Student: What are the two sequences?

Tutor: The target is a DUF2147 domain-containing protein from Burkholderiales: MRKLLAVLALTVAPTCAFSQVPGCLVGRWKSDEALTLADMRKHPEVTERAKALFENRFFGRLILIFGSRHIGSYFEDEQGRADLSFDEVRVVESGSNWATLRSRLLGVEHLQRWGCENGRIYAVITKWEFREYFSPLP

The starting design is an 89-residue minibinder: MSFYNKLSDKEEKKLSKEIKKIFKDFYKSAKKDDGEGAYEEFIEKLKKLFDKYGNPDLVLAKVMEDMKNPLDAAEILELFEKLKKEKKQ

The two are predicted to dock like this:
């Protein structure tokens, strides 16, 4: 019994230290419509219907509050502040300026790659591989 | 050819309220405990909404305005395409 516990403790102890959200993602961010649409337009696999929907004010309104273990979001134009109940973020894999996160929005779990670039962050929209960019808020 | 009716301003305001309520109910339910069950109920409400008005493309556009995550938007778009093939489901 004791030998098993010692082995398990040794094999699992470092994983929590590797599972933190990279510091460059941490902060307050706003979806950047212009940068996002510019990137989306480079991807011919995005269908005309999806493109039309995304170009109709889909991007540019979302505010993210990115913590080391939680993420919150809300639309800037809603009264609702508010329900900054933070959802737990689970890091699947990460480097110094990127992470693949398991998160839950609209009750559906997604694996989504996030990265840092030139003082901004981005999320990869894996169905079409374009990036949604977010610019820092004060 | 399109046979869907245009919505009046009153109907569009009512639609917008219905959509926001559907999202609000979903966020509240998903926050509690059962993400899969909450999502299934959300999808069922959207199916009924697409059938309720004579302009499903307008309904889709209005629903997309309240989507936070493009991956979820992709799921809704796929649902819409399925319902169009089934001609009202």

Student: What is the site like?

Tutor: The target offers hydrophobic side chains, including L53, F54, F58 and I125, with basic R49, R57 and K127 around them. The binder meets it mainly through helices 3 and 4 and the loop between them. All structures and binding outcomes here are computed predictions, not measurements. Each design is compared with the baseline, the best so far.

Student: What happens with F26K and K68N?

Tutor: Predicted binding is much worse. F26 in helix 1 rests on target L106, while loop residue K68 lies against target L62 and F75 and hydrogen-bonds to the target's S73 backbone. The variant has no reliable pose, so adding charge and shortening the lysine are both suspects.

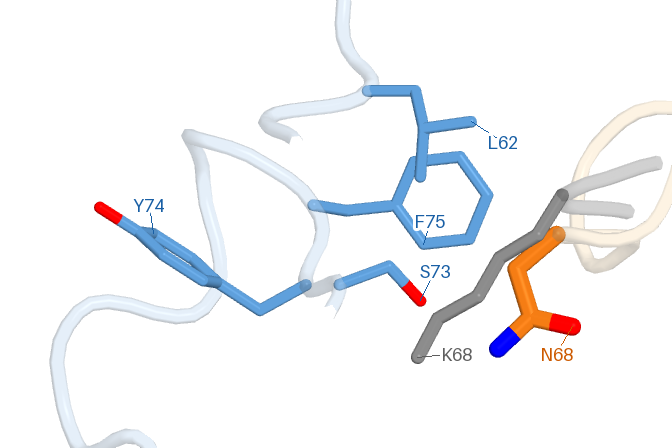
K68N near target L62, S73 and F75, with the old side chain gray, the new one orange and target residues blue. Dashes in these pictures mark polar contacts in a single prediction; the text goes by what most predictions agree on, which may be fewer bonds.

Student: And N69R with A74Q?

Tutor: The pair is predicted to bind worse. Loop residue N69 touches target L105, and A74 in helix 4 faces target K127 and W128. Longer polar side chains may fit poorly, but the new contacts are uncertain.

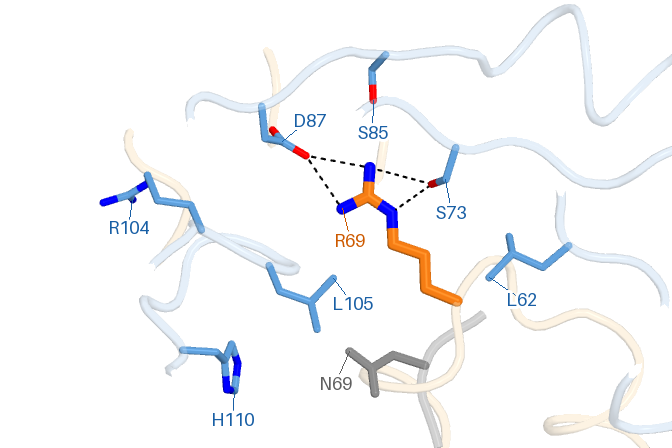
N69R near target S85, D87 and L105.

Student: What about F26M, M64Q and M67A?

Tutor: This design is predicted to bind much worse, with no settled placement. The original residues cover target L106, L53 and F58 respectively, so the combined loss of hydrophobic surface plausibly matters.

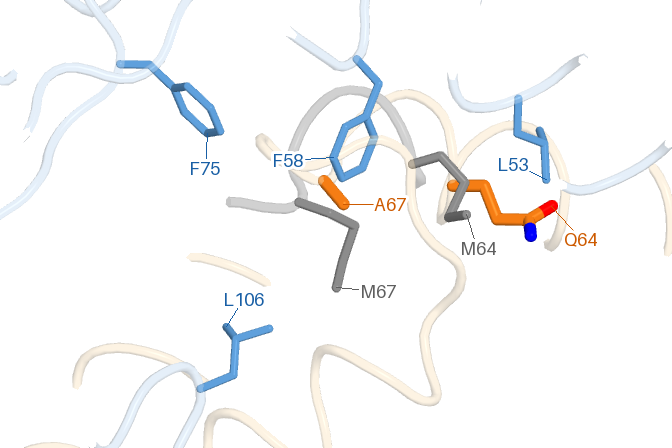
M64Q and M67A, laid onto the baseline pose, near target L53 and F58.

Student: E65D alone?

Tutor: It is predicted to bind worse. E65 in helix 3 forms a salt bridge with target R57 and a hydrogen bond through its backbone to target R61. Aspartate keeps the charge but is shorter and less helix-friendly, which may explain why no dependable pose emerges.

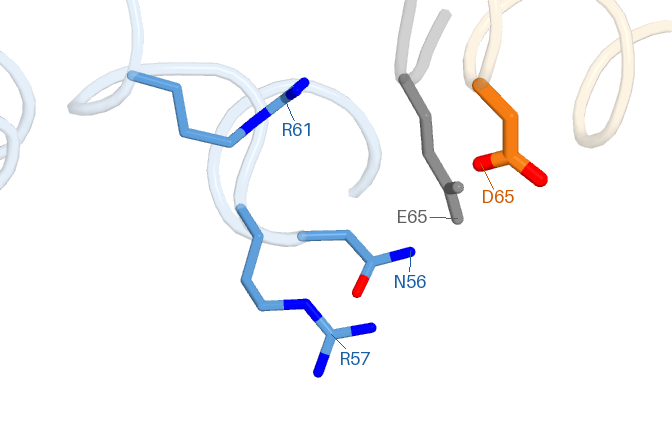
E65D near target N56, R57 and R61.

Student: How about E65L, K68P and E75S?

Tutor: Again, predicted binding is worse. Leucine removes a polar group, and proline removes K68's reach while constraining the loop. E75 has no lasting target contact. With the pose unresolved, no single cause stands out.

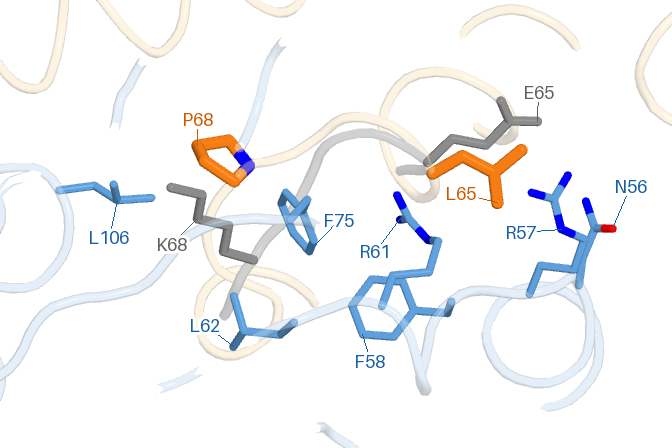
E65L and K68P near target R57, R61, L62 and F75.

Student: D33E with A74S?

Tutor: Together they are predicted to bind much worse and cannot be placed reliably. Loop residue D33 has no regular target partner, so suspicion falls on a hydroxyl beside target W128, though that substitution is not isolated.

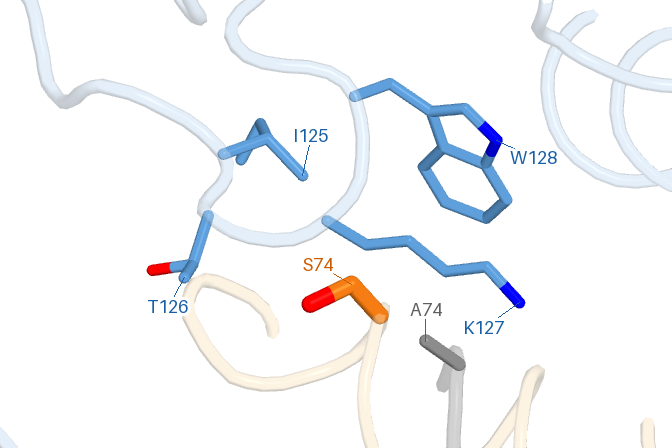
A74S near target K127 and W128.

Student: What does L71F do?

Tutor: It is predicted to bind worse. L71 in helix 4 fits against target H110 and I125. A rigid ring may be too bulky there, although its position is uncertain.

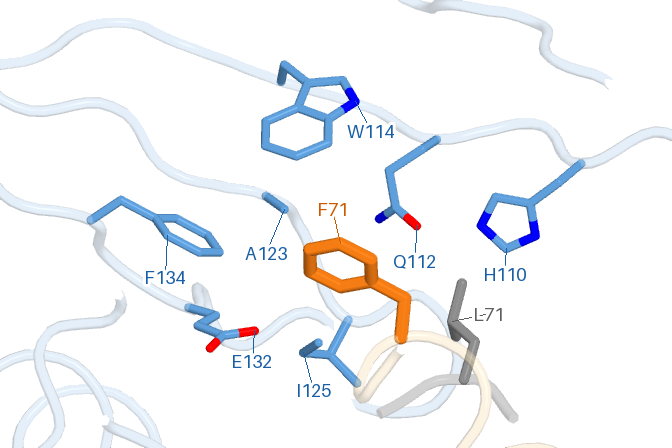
L71F near target H110, Q112 and I125.

Student: And E65Q?

Tutor: This one is predicted to bind better and becomes the baseline. Q65 keeps the backbone bond to target R61 but gives up the salt bridge, while binder L77 gains contact with target L53. The charge appears dispensable; glutamate's length with a neutral polar tip may suit the position.

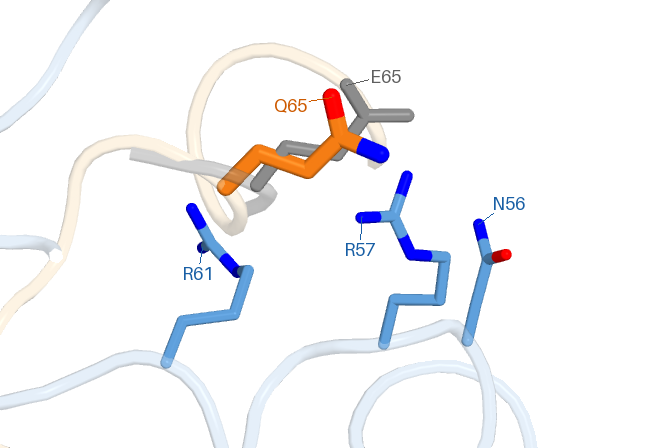
E65Q near target N56, R57 and R61.

Student: What about Y4K, L71I and A74I?

Tutor: The trio is predicted to bind better, and all three carry forward. I74 keeps target K127 and W128 and also reaches F54, plausibly filling hydrophobic space that alanine leaves empty. I71 retains target I125 but loses H110, and position 4 stays off the interface. Binder A30 gains a backbone bond to target R104. Credit cannot be divided.

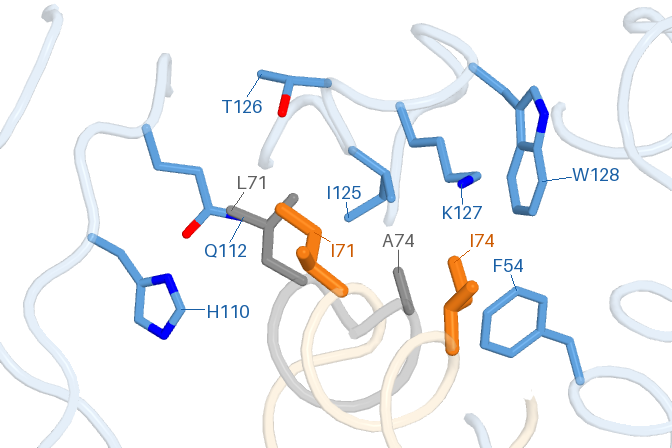
L71I and A74I near target F54, I125, K127 and W128.

Student: F23L, Q65D and L77W?

Tutor: Predicted binding is much worse, without a trustworthy pose. L77 in helix 4 lies against target R49 and L53, where tryptophan may be oversized, and aspartate at 65 is already unfavorable alone. F23 has no persistent target contact in this baseline.

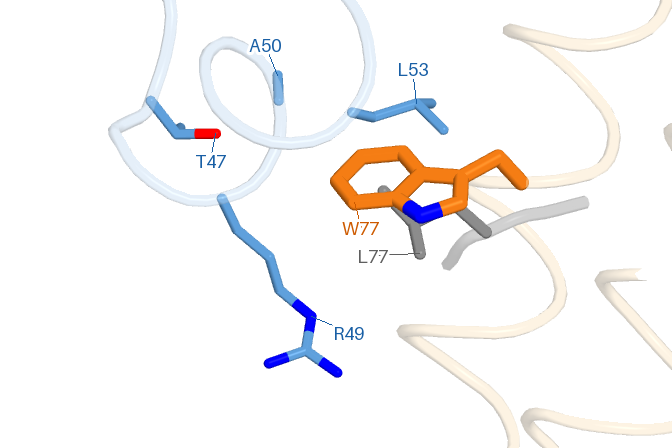
L77W near target R49, A50 and L53.

Student: K31I, D66M and D72N?

Tutor: They are predicted to bind about as well as the baseline, which stays. I31 loses a backbone bond to target R104, M66 only grazes the target, and N72 loses faint contacts with target L105 and L106. Binder E78 trades its salt bridge with target K127 for contact with R49. The contacts do not explain the tie.

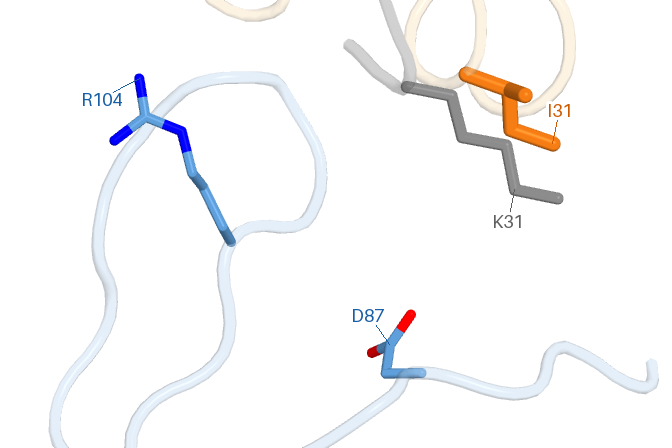
K31I near target D87 and R104.

Student: What about Q65L with E81H?

Tutor: That design is predicted to bind much worse. Position 65 loses its polar tip, and helix 4 loses an acid lying against target R49. Either could matter, as the complex is too uncertain to read.

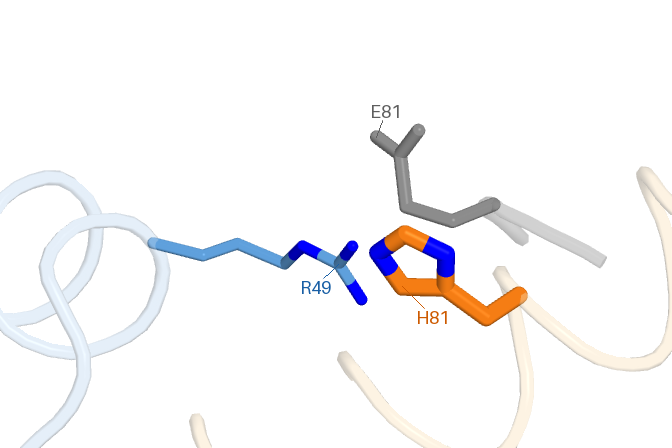
E81H, laid onto the baseline pose, near target R49.

Student: Q65Y and D72W?

Tutor: Predicted binding is essentially unchanged, so neither is kept. Y65 preserves the backbone bond to target R61 and adds packing and another hydrogen bond there. W72 settles on target L106, while binder A30 loses its bond to target R104. Both rings seem tolerated, without net benefit.

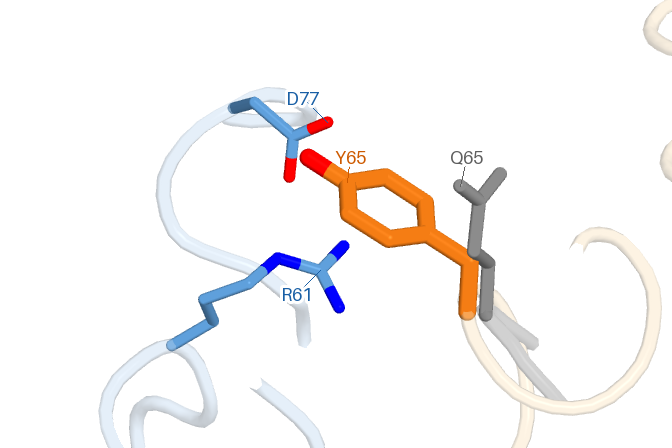
Q65Y near target R61 and D77.

Student: And E78A alone?

Tutor: It is predicted to bind much worse, with no convincing pose. Alanine removes the helix 4 salt bridge to target K127. Since the design with K31I loses that bridge harmlessly while E78 touches target R49, the need may be for an acid near these basic residues generally.

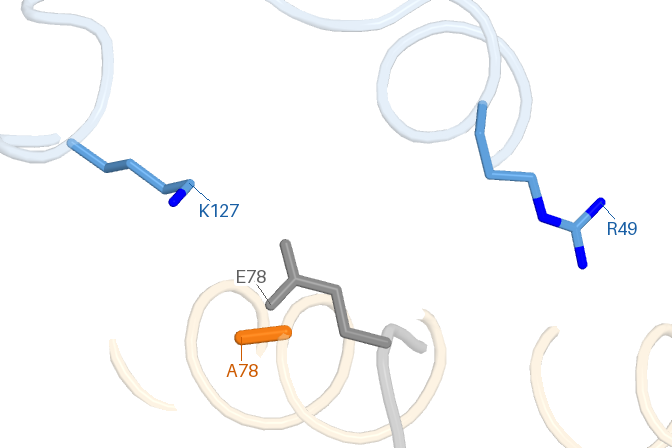
E78A near target R49 and K127.

Student: Y27F, L77M and E78D?

Tutor: They are predicted to bind about the same, and the baseline stands. D78 keeps the bridge to target K127, so a shorter acid seems sufficient. F27 gains target L106, and flexible M77 covers target A50, L53 and F54 but leaves R49. Losses elsewhere, including binder M67 against target F58, may offset the gains.

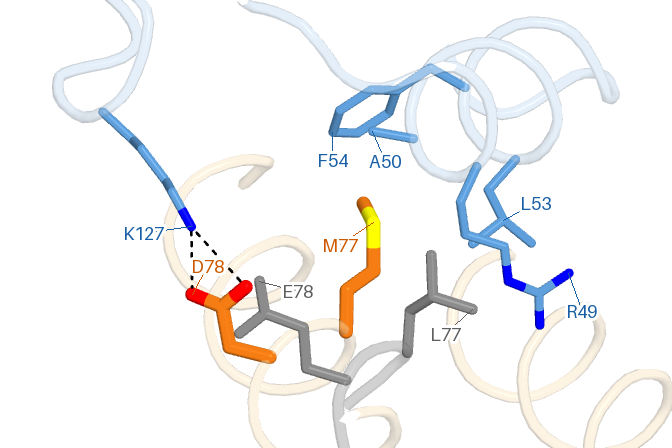
L77M and E78D near target A50, L53, F54 and K127.

Student: How about I71F with E81D?

Tutor: The pair is predicted to bind much worse and has no clear placement. Phenylalanine again replaces an aliphatic side chain against target I125, and the shorter acid may struggle to reach target R49.

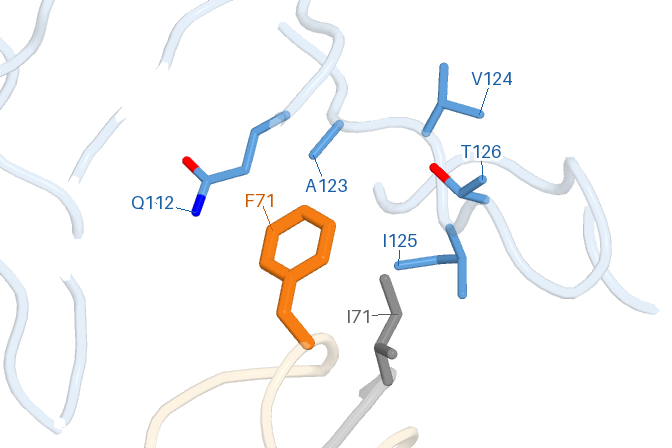
I71F near target Q112, I125 and T126.

Student: M64F and D66H?

Tutor: This design is predicted to bind much better and becomes the baseline. In helix 3, M64 touches only target L53, whereas F64 also meets F54 and F58. Position 66 still just brushes target F75, so the ring joining that aromatic cluster is the likelier cause, though not isolated. Binder Q65 and K68 gain hydrogen bonds to the target backbone at N56 and D83 respectively, while binder M67 leaves target F58.

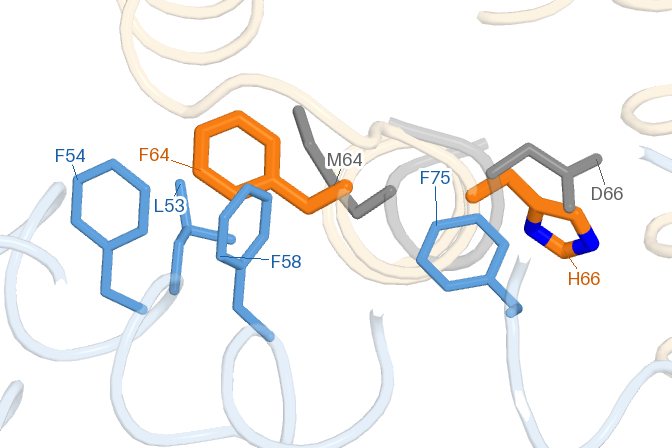
M64F and D66H near target L53, F54, F58 and F75.

Student: What about I71D and K84E?

Tutor: They are predicted to bind better, and both are kept. I71 only packs against target Q112 and I125; D71 retains I125 and hydrogen-bonds to the target's T126 side chain and the backbone of T126 and K127. A small carboxylate suits such exposed donors. In helix 4, K84 has no steady partner, while E84 forms a salt bridge with target R49. Either substitution could supply the gain.

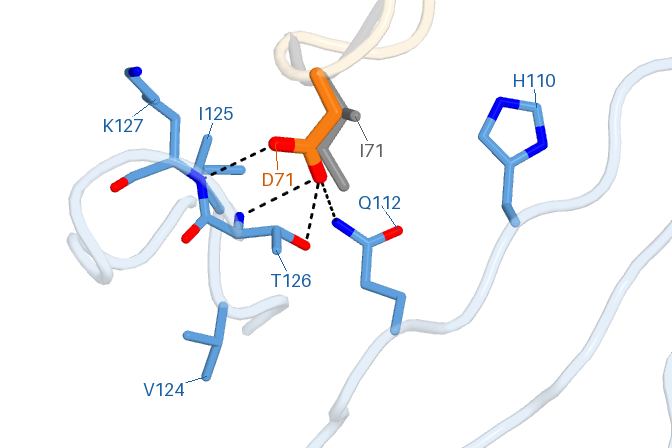
I71D near target I125, T126 and K127.

Student: Which design is best overall?

Tutor: That last one, predicted to bind much better than the start, with a confidently modelled interface. It carries Y4K, M64F, E65Q, D66H, L71D, A74I and K84E: MSFKNKLSDKEEKKLSKEIKKIFKDFYKSAKKDDGEGAYEEFIEKLKKLFDKYGNPDLVLAKVFQHMKNPDDAIEILELFEKLEKEKKQ

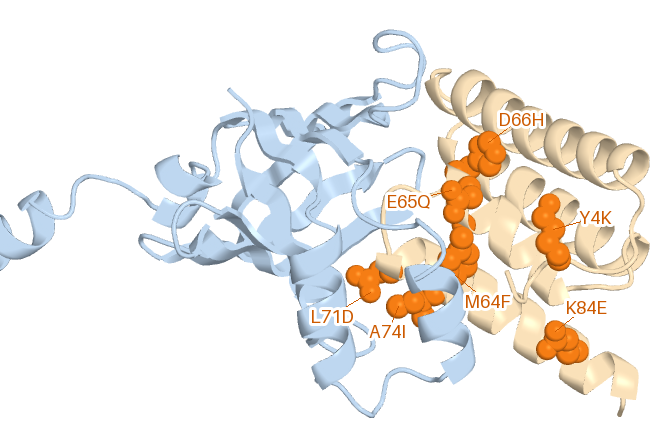
The final complex, with the target pale blue, the binder pale orange and side chains that differ from the start as orange spheres.

Student: So what does this target want from a binder?

Tutor: The predictions favor hydrophobic cover for target L53, F54 and F58: an aromatic ring at binder 64, alongside P70, I74 and leucine or methionine at 77. Binder F26 and Y27 cover target L106, and K68 combines packing with hydrogen bonds along the target's strands.

Around that core, they favor glutamine at binder 65, aspartate at 71 for the target's T126 and K127 backbone, and acids at 78, 81 and 84 facing target K127 and R49.

The clearest things to avoid are aspartate at 65, phenylalanine at 71 and alanine at 78, each predicted to bind worse alone. Polar residues at 74, tryptophan at 77 and replacing F26 or K68 also look unfavorable, though only in combinations.